# Editing a nanobody against an archaeal ferrous iron transport protein A

The surface this nanobody covers on ferrous iron transport protein A, from Archaea, is made of short strands and the loops around them, including a stretch near the N-terminus. It mixes hydrophobic side chains with several arginines.

Target sequence: MARIYGSQGALKMTVMSLDVVPEGSEARIVRIGGGRHVIMRLLAMGVTPGSLVRIISNKMHGPVVIEVRSVTIGIGRGIARKILVEVIR

Starting nanobody: QVQLQESGGGLVQAGGSLRLSCTYSGQTSSVLGIGWFRQAPGKERETVATILLESGYAQYADAVKGRFTISRDNAKDTVYLEMNSLKPEDTAVYYCASLVLRNGELLPDNWGQGTQVTVSS

Computed backbone of the complex, before any changes:
């Protein structure tokens, strides 16, 4: 859980890498790390900062499967570790 | 390190408007967002608004929703706080701060020097 300041009605934001987000979570892309090539491929699939995604499948192995605008995308774990998301719920 | 500088503060009558600017520079690779905070005399510093720099996603404290707008101009490395319908209760020193990820939380890291906003009745 991301906490901006003390506990009184604080603005809260839980940020983590995509590879550790639980299945069933809804999240918003915060930042995509990696090289320009990776970023351009993700952009072509609709995965950009600000995009809303749902985690469909995230096992301890294999790709992280997300849904973006009704399209299902498999993200390799190496790339998923470089994607920061805010978990909304 | 990240350096931040606020500007735009001043004296304004209730109902008036001000726009604050926060220009940041330095080693910004770990900076995910910028926050505006305020501290009135004798009170703890409180969050006013935050913005994520890459997406533009903004959040606001309840006390300022509908009256204040945070925005960014990444080309100028500047974040703005447009303050409308100002009230005497908004009187405070306003600070901007870089926001970084630590242990799964977005927290202030570096702070500006502050700019005084005074709203007279």
């Amino acid at each position: 859980m991301a906490r901006i300041y003390g506990s009184q009605g604080a603005l809260k934001m839980t940020v983590m890498s995509l590879d550790v987000v639980p299945e069933g979570s809804e999240a918003r892309i915060v930042r995509i790390g990696g090289g320009r090539h990776v970023i351009m491929r993700l952009l072509a699939m609709g995965v950009t900062p600000g995009s809303l995604v749902r985690i469909i499948s995230n096992k301890m192995h294999g790709p992280v499967v997300i849904e973006v605008r009704s399209v299902t995308i498999g993200i390799g774990r190496g790339i998923a570790r470089k994607i920061l998301v805010e978990v909304i719920r | 390190q990240v350096q931040l500088q606020e500007s735009g503060g001043g004296l304004v009558q209730a109902g008036g408007s001000l726009r604050l600017s926060c220009t940041y520079s330095g080693q910004t690779s770990s900076v995910l967002g910028i926050g505006w905070f305020r501290q009135a005399p004798g009170k703890e510093r409180e969050t006013v608004a935050t913005i994520l720099l890459e997406s533009g996603y903004a959040q606001y404290a309840d006390a300022v929703k509908g009256r204040f707008t945070i925005s960014r101009d990444n080309a100028k490395d500047t974040v703005y706080l447009e303050m409308n319908s100002l009230k005497p209760e908004d009187t405070a020193v306003y600070y901007c701060a870089s926001l970084v990820l630590r242990n799964g939380e977005l927290l202030p890291d570096n702070w500006g020097q502050g700019t005084q906003v005074t709203v007279s009745s």

Numbering is sequential along each chain and follows no antibody scheme. In the starting model, the binder's CDR1 and CDR2 loops gathered around target Val30 and Arg31, with CDR2 also reaching Met13, Arg28 and Pro49. CDR3 lay against target Met13 and Val15, while framework residues met Ile4 and Leu11. All structures and binding effects here are model predictions, and experiments might show something different.

1. L32I changed a CDR1 leucine that nestled against target Val30, Arg31 and Leu84. It was predicted to weaken binding relative to the starting design, and the mutant could not be placed with confidence. Isoleucine is as hydrophobic as leucine but branches closer to the backbone, so shape probably mattered here.

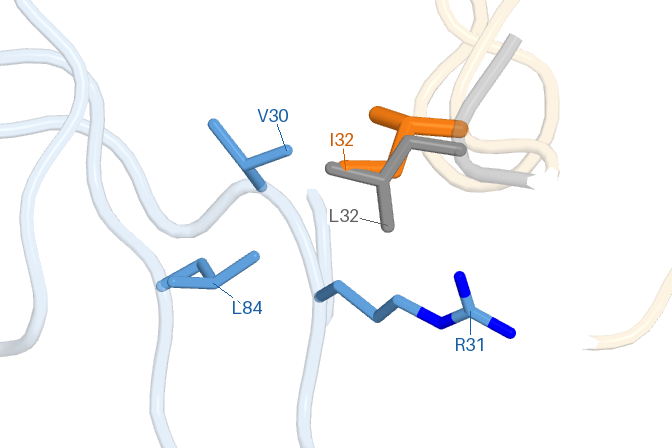
L32I beside target Val30, Arg31 and Leu84, with the old side chain gray, the new one orange and target residues blue. Here and below, any dashes link polar atoms that lie close in one sampled model; the description keeps to bonds found in a majority of the models.

2. In CDR2, L52W replaced a leucine resting on target Met13 and Val30. Predicted binding weakened, and no reliable pose emerged. Tryptophan's broad, rigid rings may have needed more room than those two residues left.

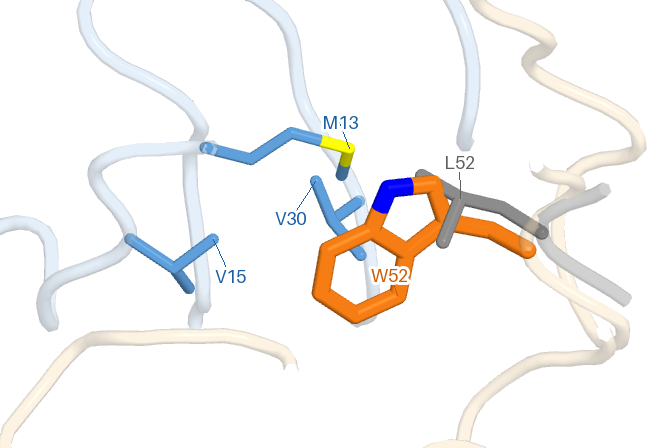
L52W with target Met13, Val15 and Val30.

3. G104L added a side chain to a CDR3 glycine that only grazed target Met13, Thr14 and Val15. The edit was predicted to weaken binding and left the complex uncertain. Glycine allows close approaches and backbone angles that leucine does not, and the loop may have relied on either.

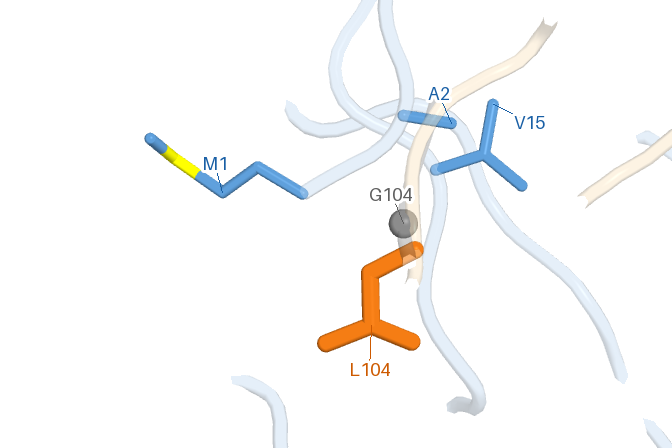
G104L with target Met1, Ala2 and Val15.

4. L107E put a negative charge in CDR3, where the leucine had brushed target Arg3. This was predicted to strengthen binding, and the mutant became the best design so far. Glu107 made only glancing contact with target Met1 and Ile4, which does not explain the gain. An acid may simply suit a lightly buried position near the target's positively charged N-terminal stretch.

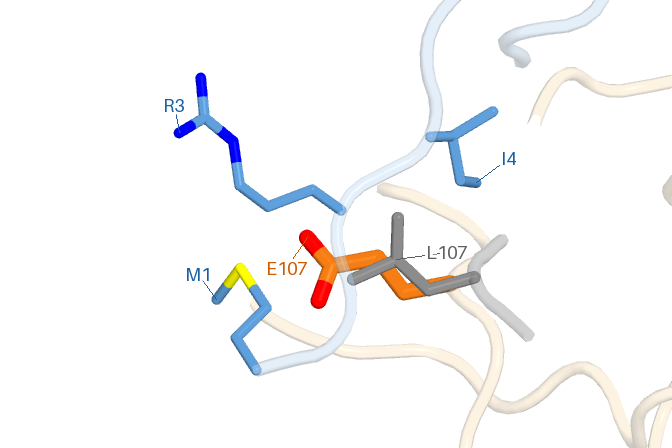
L107E near target Met1, Arg3 and Ile4.

5. With Glu107 carried forward, L106F swapped the CDR3 leucine lying on target Met13 for an aromatic residue. Predicted binding weakened sharply, with no dependable pose. Phenylalanine often packs well against methionine, but its flat ring may not have fitted the space leucine occupied.

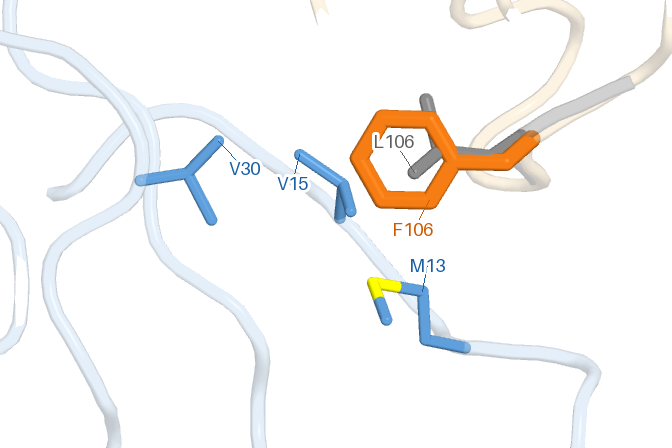
L106F laid onto the earlier design's pose, with target Met13, Val15 and Val30.

6. L32Q gave a polar amide to the binder position touching target Val30, Arg31 and Leu84. The mutant was predicted to bind much more weakly than the best design so far, and its placement was unclear. An amide among hydrophobic neighbours would probably give up water without finding new hydrogen-bond partners.

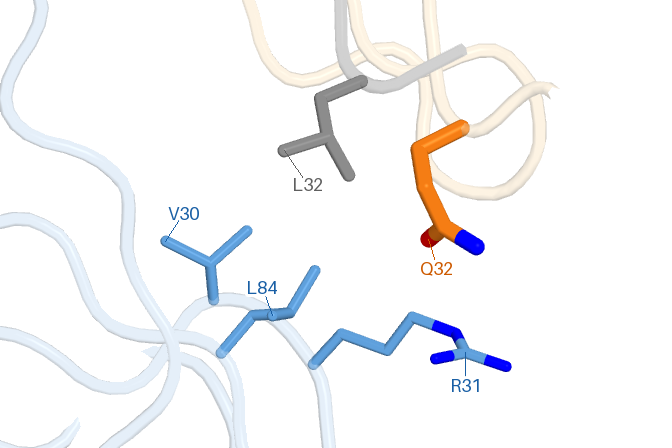
L32Q with target Val30, Arg31 and Leu84.

7. L101F enlarged the CDR3 residue that sat against target Val15. A large weakening of binding was predicted, and the model did not settle on an arrangement. The ring may have crowded Val15 or pushed the loop away from the target.

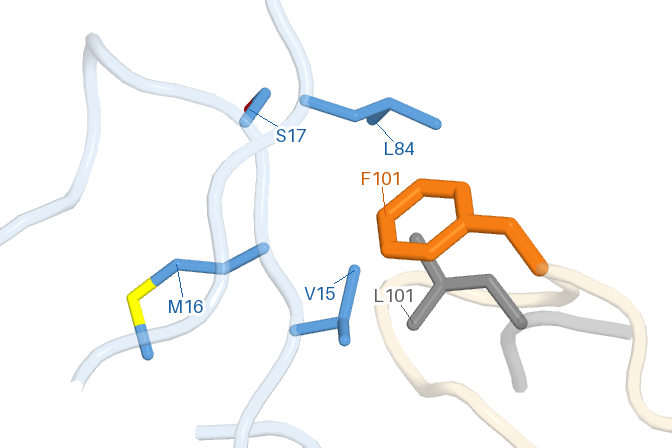
L101F with target Val15, Met16, Ser17 and Leu84.

8. P108I replaced a CDR3 proline that leaned on target Ile4. This was predicted to weaken binding greatly, and gave no trustworthy pose. Isoleucine is hydrophobic too, but it lacks the ring that restrains proline's backbone, and that restraint may have held CDR3 in shape.

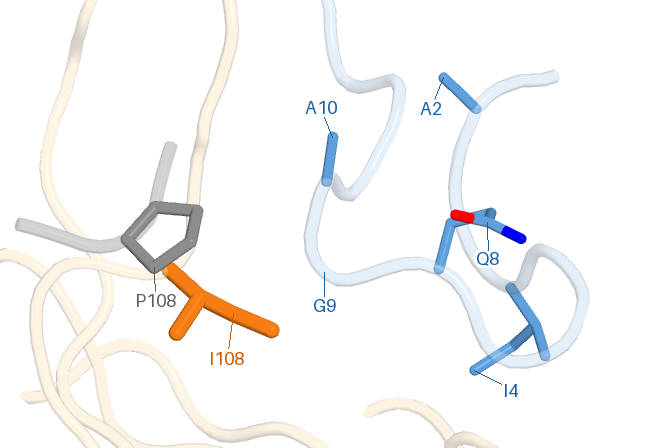
P108I with target Ala2, Ile4, Gln8, Gly9 and Ala10.

9. L32T put a small hydroxyl-bearing residue where the binder's leucine met target Val30, Arg31 and Leu84. Modelled binding became far weaker, and the docking was uncertain. Threonine combines isoleucine's early branch with shorter reach and added polarity, so it probably filled the hydrophobic patch poorly.

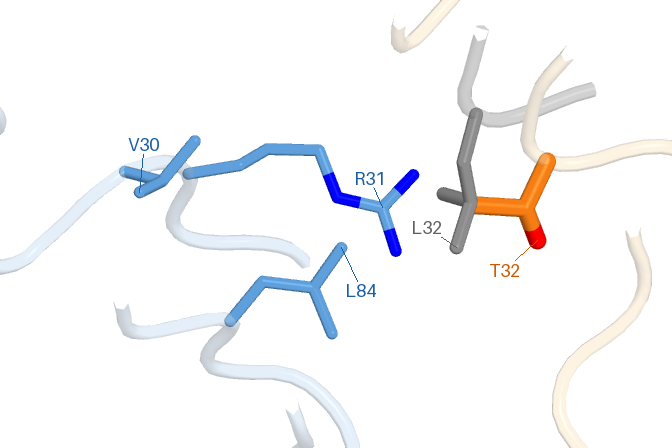
L32T with target Val30, Arg31 and Leu84.

10. L32H offered an imidazole ring to the same three target residues. It too was predicted to weaken binding severely, without a credible pose. Taken together, the edits at binder position 32 suggest that the site needed both leucine's nonpolar character and its particular shape.

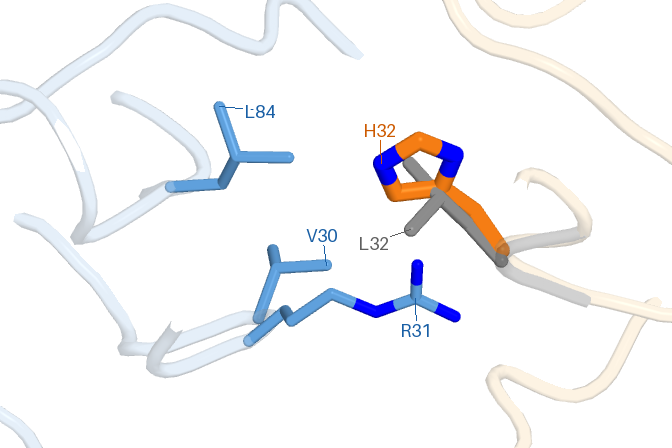
L32H laid onto the earlier design's pose, with target Val30, Arg31 and Leu84.

11. L106R exchanged the leucine on target Met13 for a long, positively charged side chain. The prediction was for much weaker binding, and the nanobody's position was left in doubt. Charge is a poor match for methionine, but neutral phenylalanine had also fared badly, so the shared problem may have been losing leucine's compact fit.

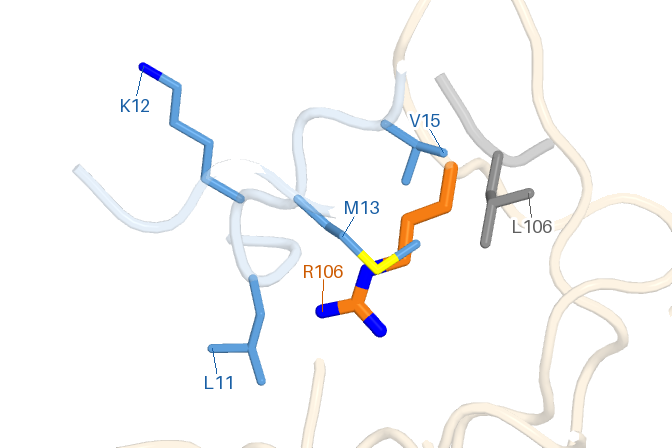
L106R with target Leu11, Lys12, Met13 and Val15.

12. S55L made a small CDR2 residue next to target Pro49 larger and more hydrophobic. Predicted binding weakened markedly, and no convincing complex was found. Serine may have suited a tight corner, or its hydroxyl may have supported the loop's turn.

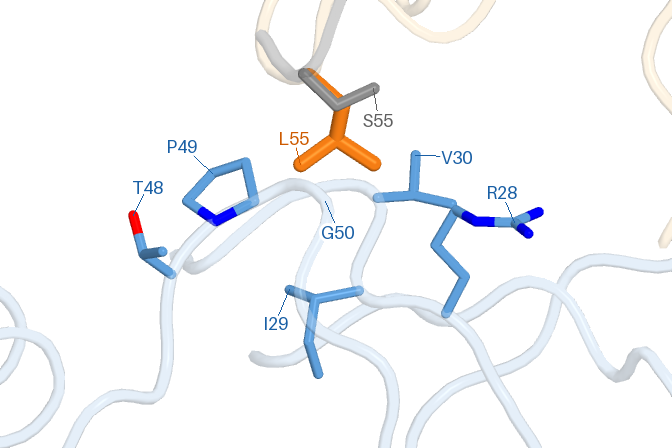
S55L laid onto the earlier design's pose, with target Arg28, Ile29, Val30, Thr48, Pro49 and Gly50.

13. L101V shortened the binder's leucine against target Val15 by one carbon. The edit was predicted to strengthen binding, so it joined L107E in the best design so far. Val101 still rested on Val15. Set beside the phenylalanine result, this suggests a confined spot where a smaller hydrophobic group let CDR3 sit more comfortably.

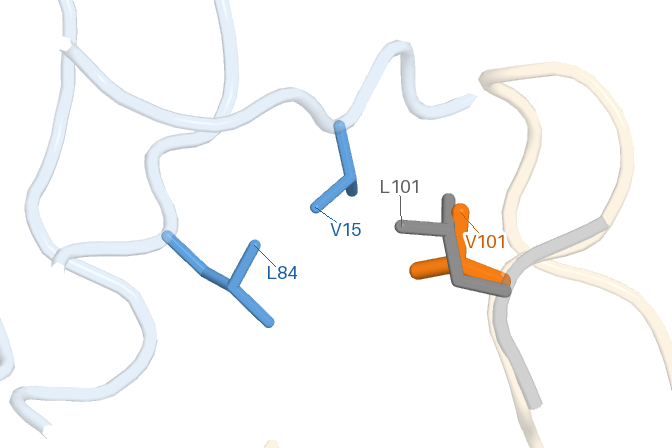
L101V with target Val15 and Leu84.

14. E54D shortened a CDR2 glutamate that formed a salt bridge with target Arg31 and lay against both that arginine and Pro49. Binding was predicted to strengthen greatly, and this mutant took over as the best design so far. Asp54 kept the same partners and the salt bridge, so the contacts alone do not account for the gain. With one fewer rotatable bond, aspartate may have held the charge in place at a lower cost in flexibility.

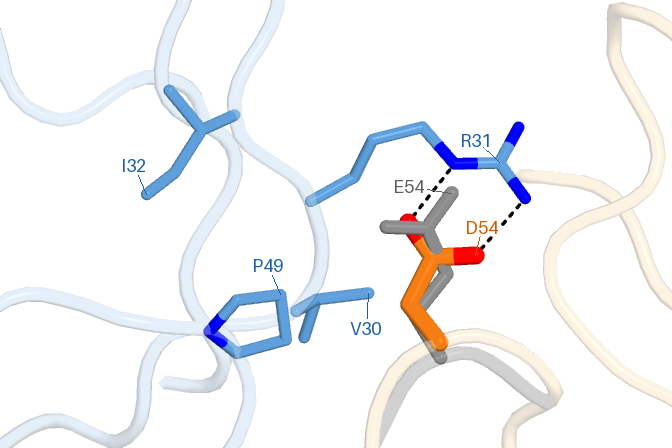
E54D with target Val30, Arg31, Ile32 and Pro49.

15. On the design carrying L107E/L101V/E54D, S55W placed tryptophan where the binder's serine touched target Pro49. It was predicted to weaken binding substantially. Trp55 reached target Arg28, Pro49 and Gly50, but binder Tyr57 lost its contact with Arg28. As with leucine here, bulk probably disturbed the seating of CDR2, and the added contacts did not compensate.

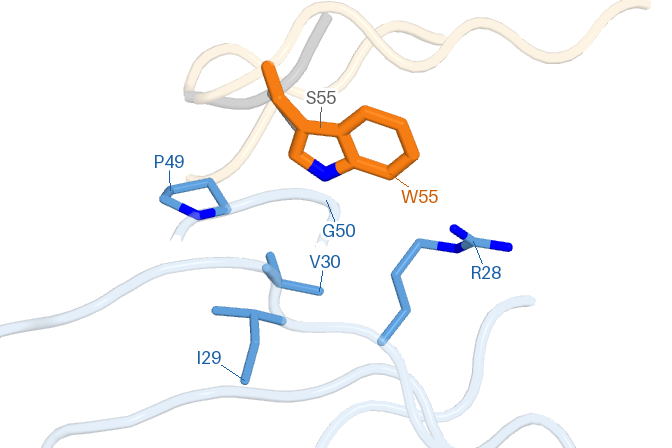
S55W with target Arg28, Ile29, Val30, Pro49 and Gly50.

16. S29W changed a CDR1 serine whose backbone hydrogen-bonded to target Arg31. Predicted binding stayed about the same, and the edit was not kept. Trp29 retained that bond and added no packing. The side chain probably faced away from the target, leaving the main chain to do the work.

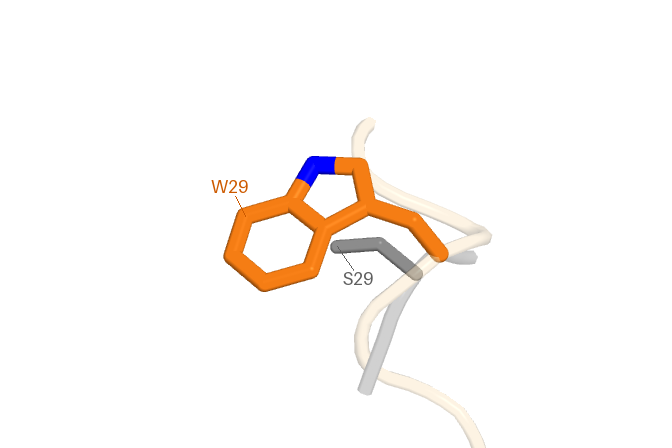
S29W, with no target residue close enough to be drawn.

17. S30D introduced an acid at the next CDR1 position, where serine skimmed target Arg31. It made little difference to predicted binding and was set aside. Asp30 stayed at the fringe of Arg31 without forming a salt bridge, which suggests that an opposite charge needs the right geometry to help.

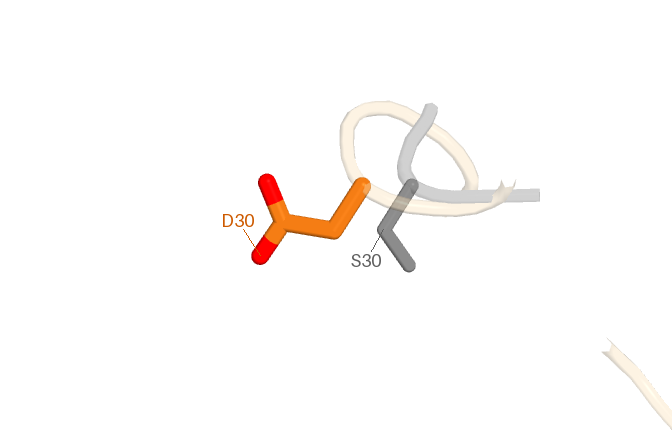
S30D, with no target residue close enough to be drawn.

18. S30T added a methyl group to that same serine at the edge of target Arg31. Modelled binding was essentially unchanged, so serine stayed. Thr30 made equally slight contact, consistent with a position that contributed little to the interface.

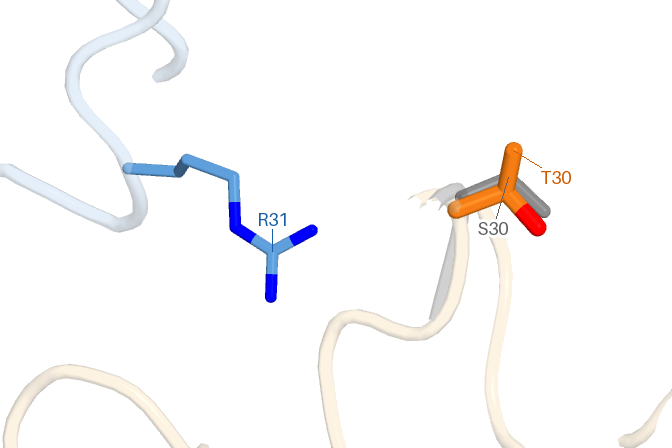
S30T with target Arg31.

19. Q59W replaced a CDR2 glutamine lying against target Leu11. This was predicted to weaken binding compared with the best design so far. Trp59 rested on target Ala10 instead, and binder Tyr57 no longer packed against Met13. The large ring seems to have traded two useful contacts for one with a small alanine.

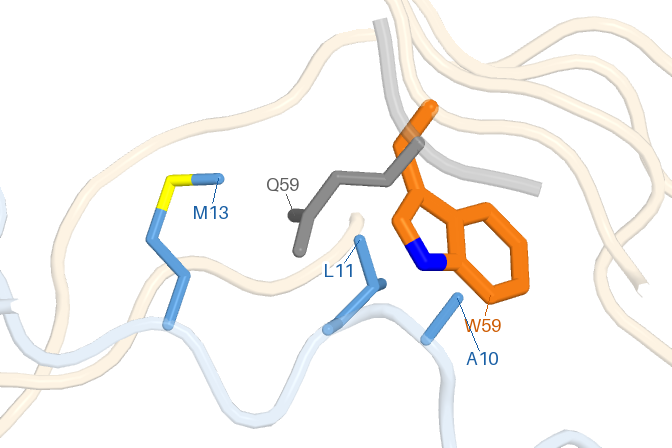
Q59W with target Ala10, Leu11 and Met13.

The best design overall was the mutant from trial 14, carrying E54D/L101V/L107E. It was predicted to bind much more strongly than the starting nanobody, and its interface was modelled with confidence.

Final nanobody: QVQLQESGGGLVQAGGSLRLSCTYSGQTSSVLGIGWFRQAPGKERETVATILLDSGYAQYADAVKGRFTISRDNAKDTVYLEMNSLKPEDTAVYYCASLVVRNGELEPDNWGQGTQVTVSS

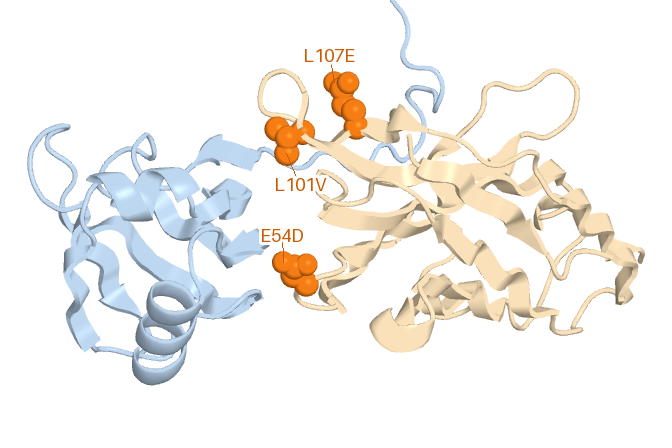
The final complex, with the target pale blue, the binder pale orange and the side chains that differ from the start as orange spheres.

In the final model, binder Gly104 and Leu106 formed backbone-to-backbone hydrogen bonds with target Val15 and Met13, respectively. Binder Glu105 made a salt bridge with target Arg3, and framework Arg45 lay against target Tyr5. These contacts cannot be credited to any single edit.

For this target, the predictions favor closely fitted aliphatic side chains on the patch formed by Met13, Val15, Val30 and Leu84. On the binder, that means leucine at 32, 52 and 106, and the smaller valine at 101. Target Arg31 is best met by a short acid, Asp54, alongside backbone hydrogen bonds from binder positions 29 and 31. The predictions also favor keeping a small serine at 55 beside target Pro49, glutamine at 59 against target Leu11, and Tyr57 in contact with target Met13 and Arg28. In CDR3 they favor Gly104 and Pro108, probably for loop shape, and glutamate over leucine at 107.

The main things to avoid are extra bulk at packed positions, especially aromatic rings, and polar or charged replacements for Leu32 and Leu106. Binder positions 29 and 30 tolerated the edits tried but offered no predicted gain.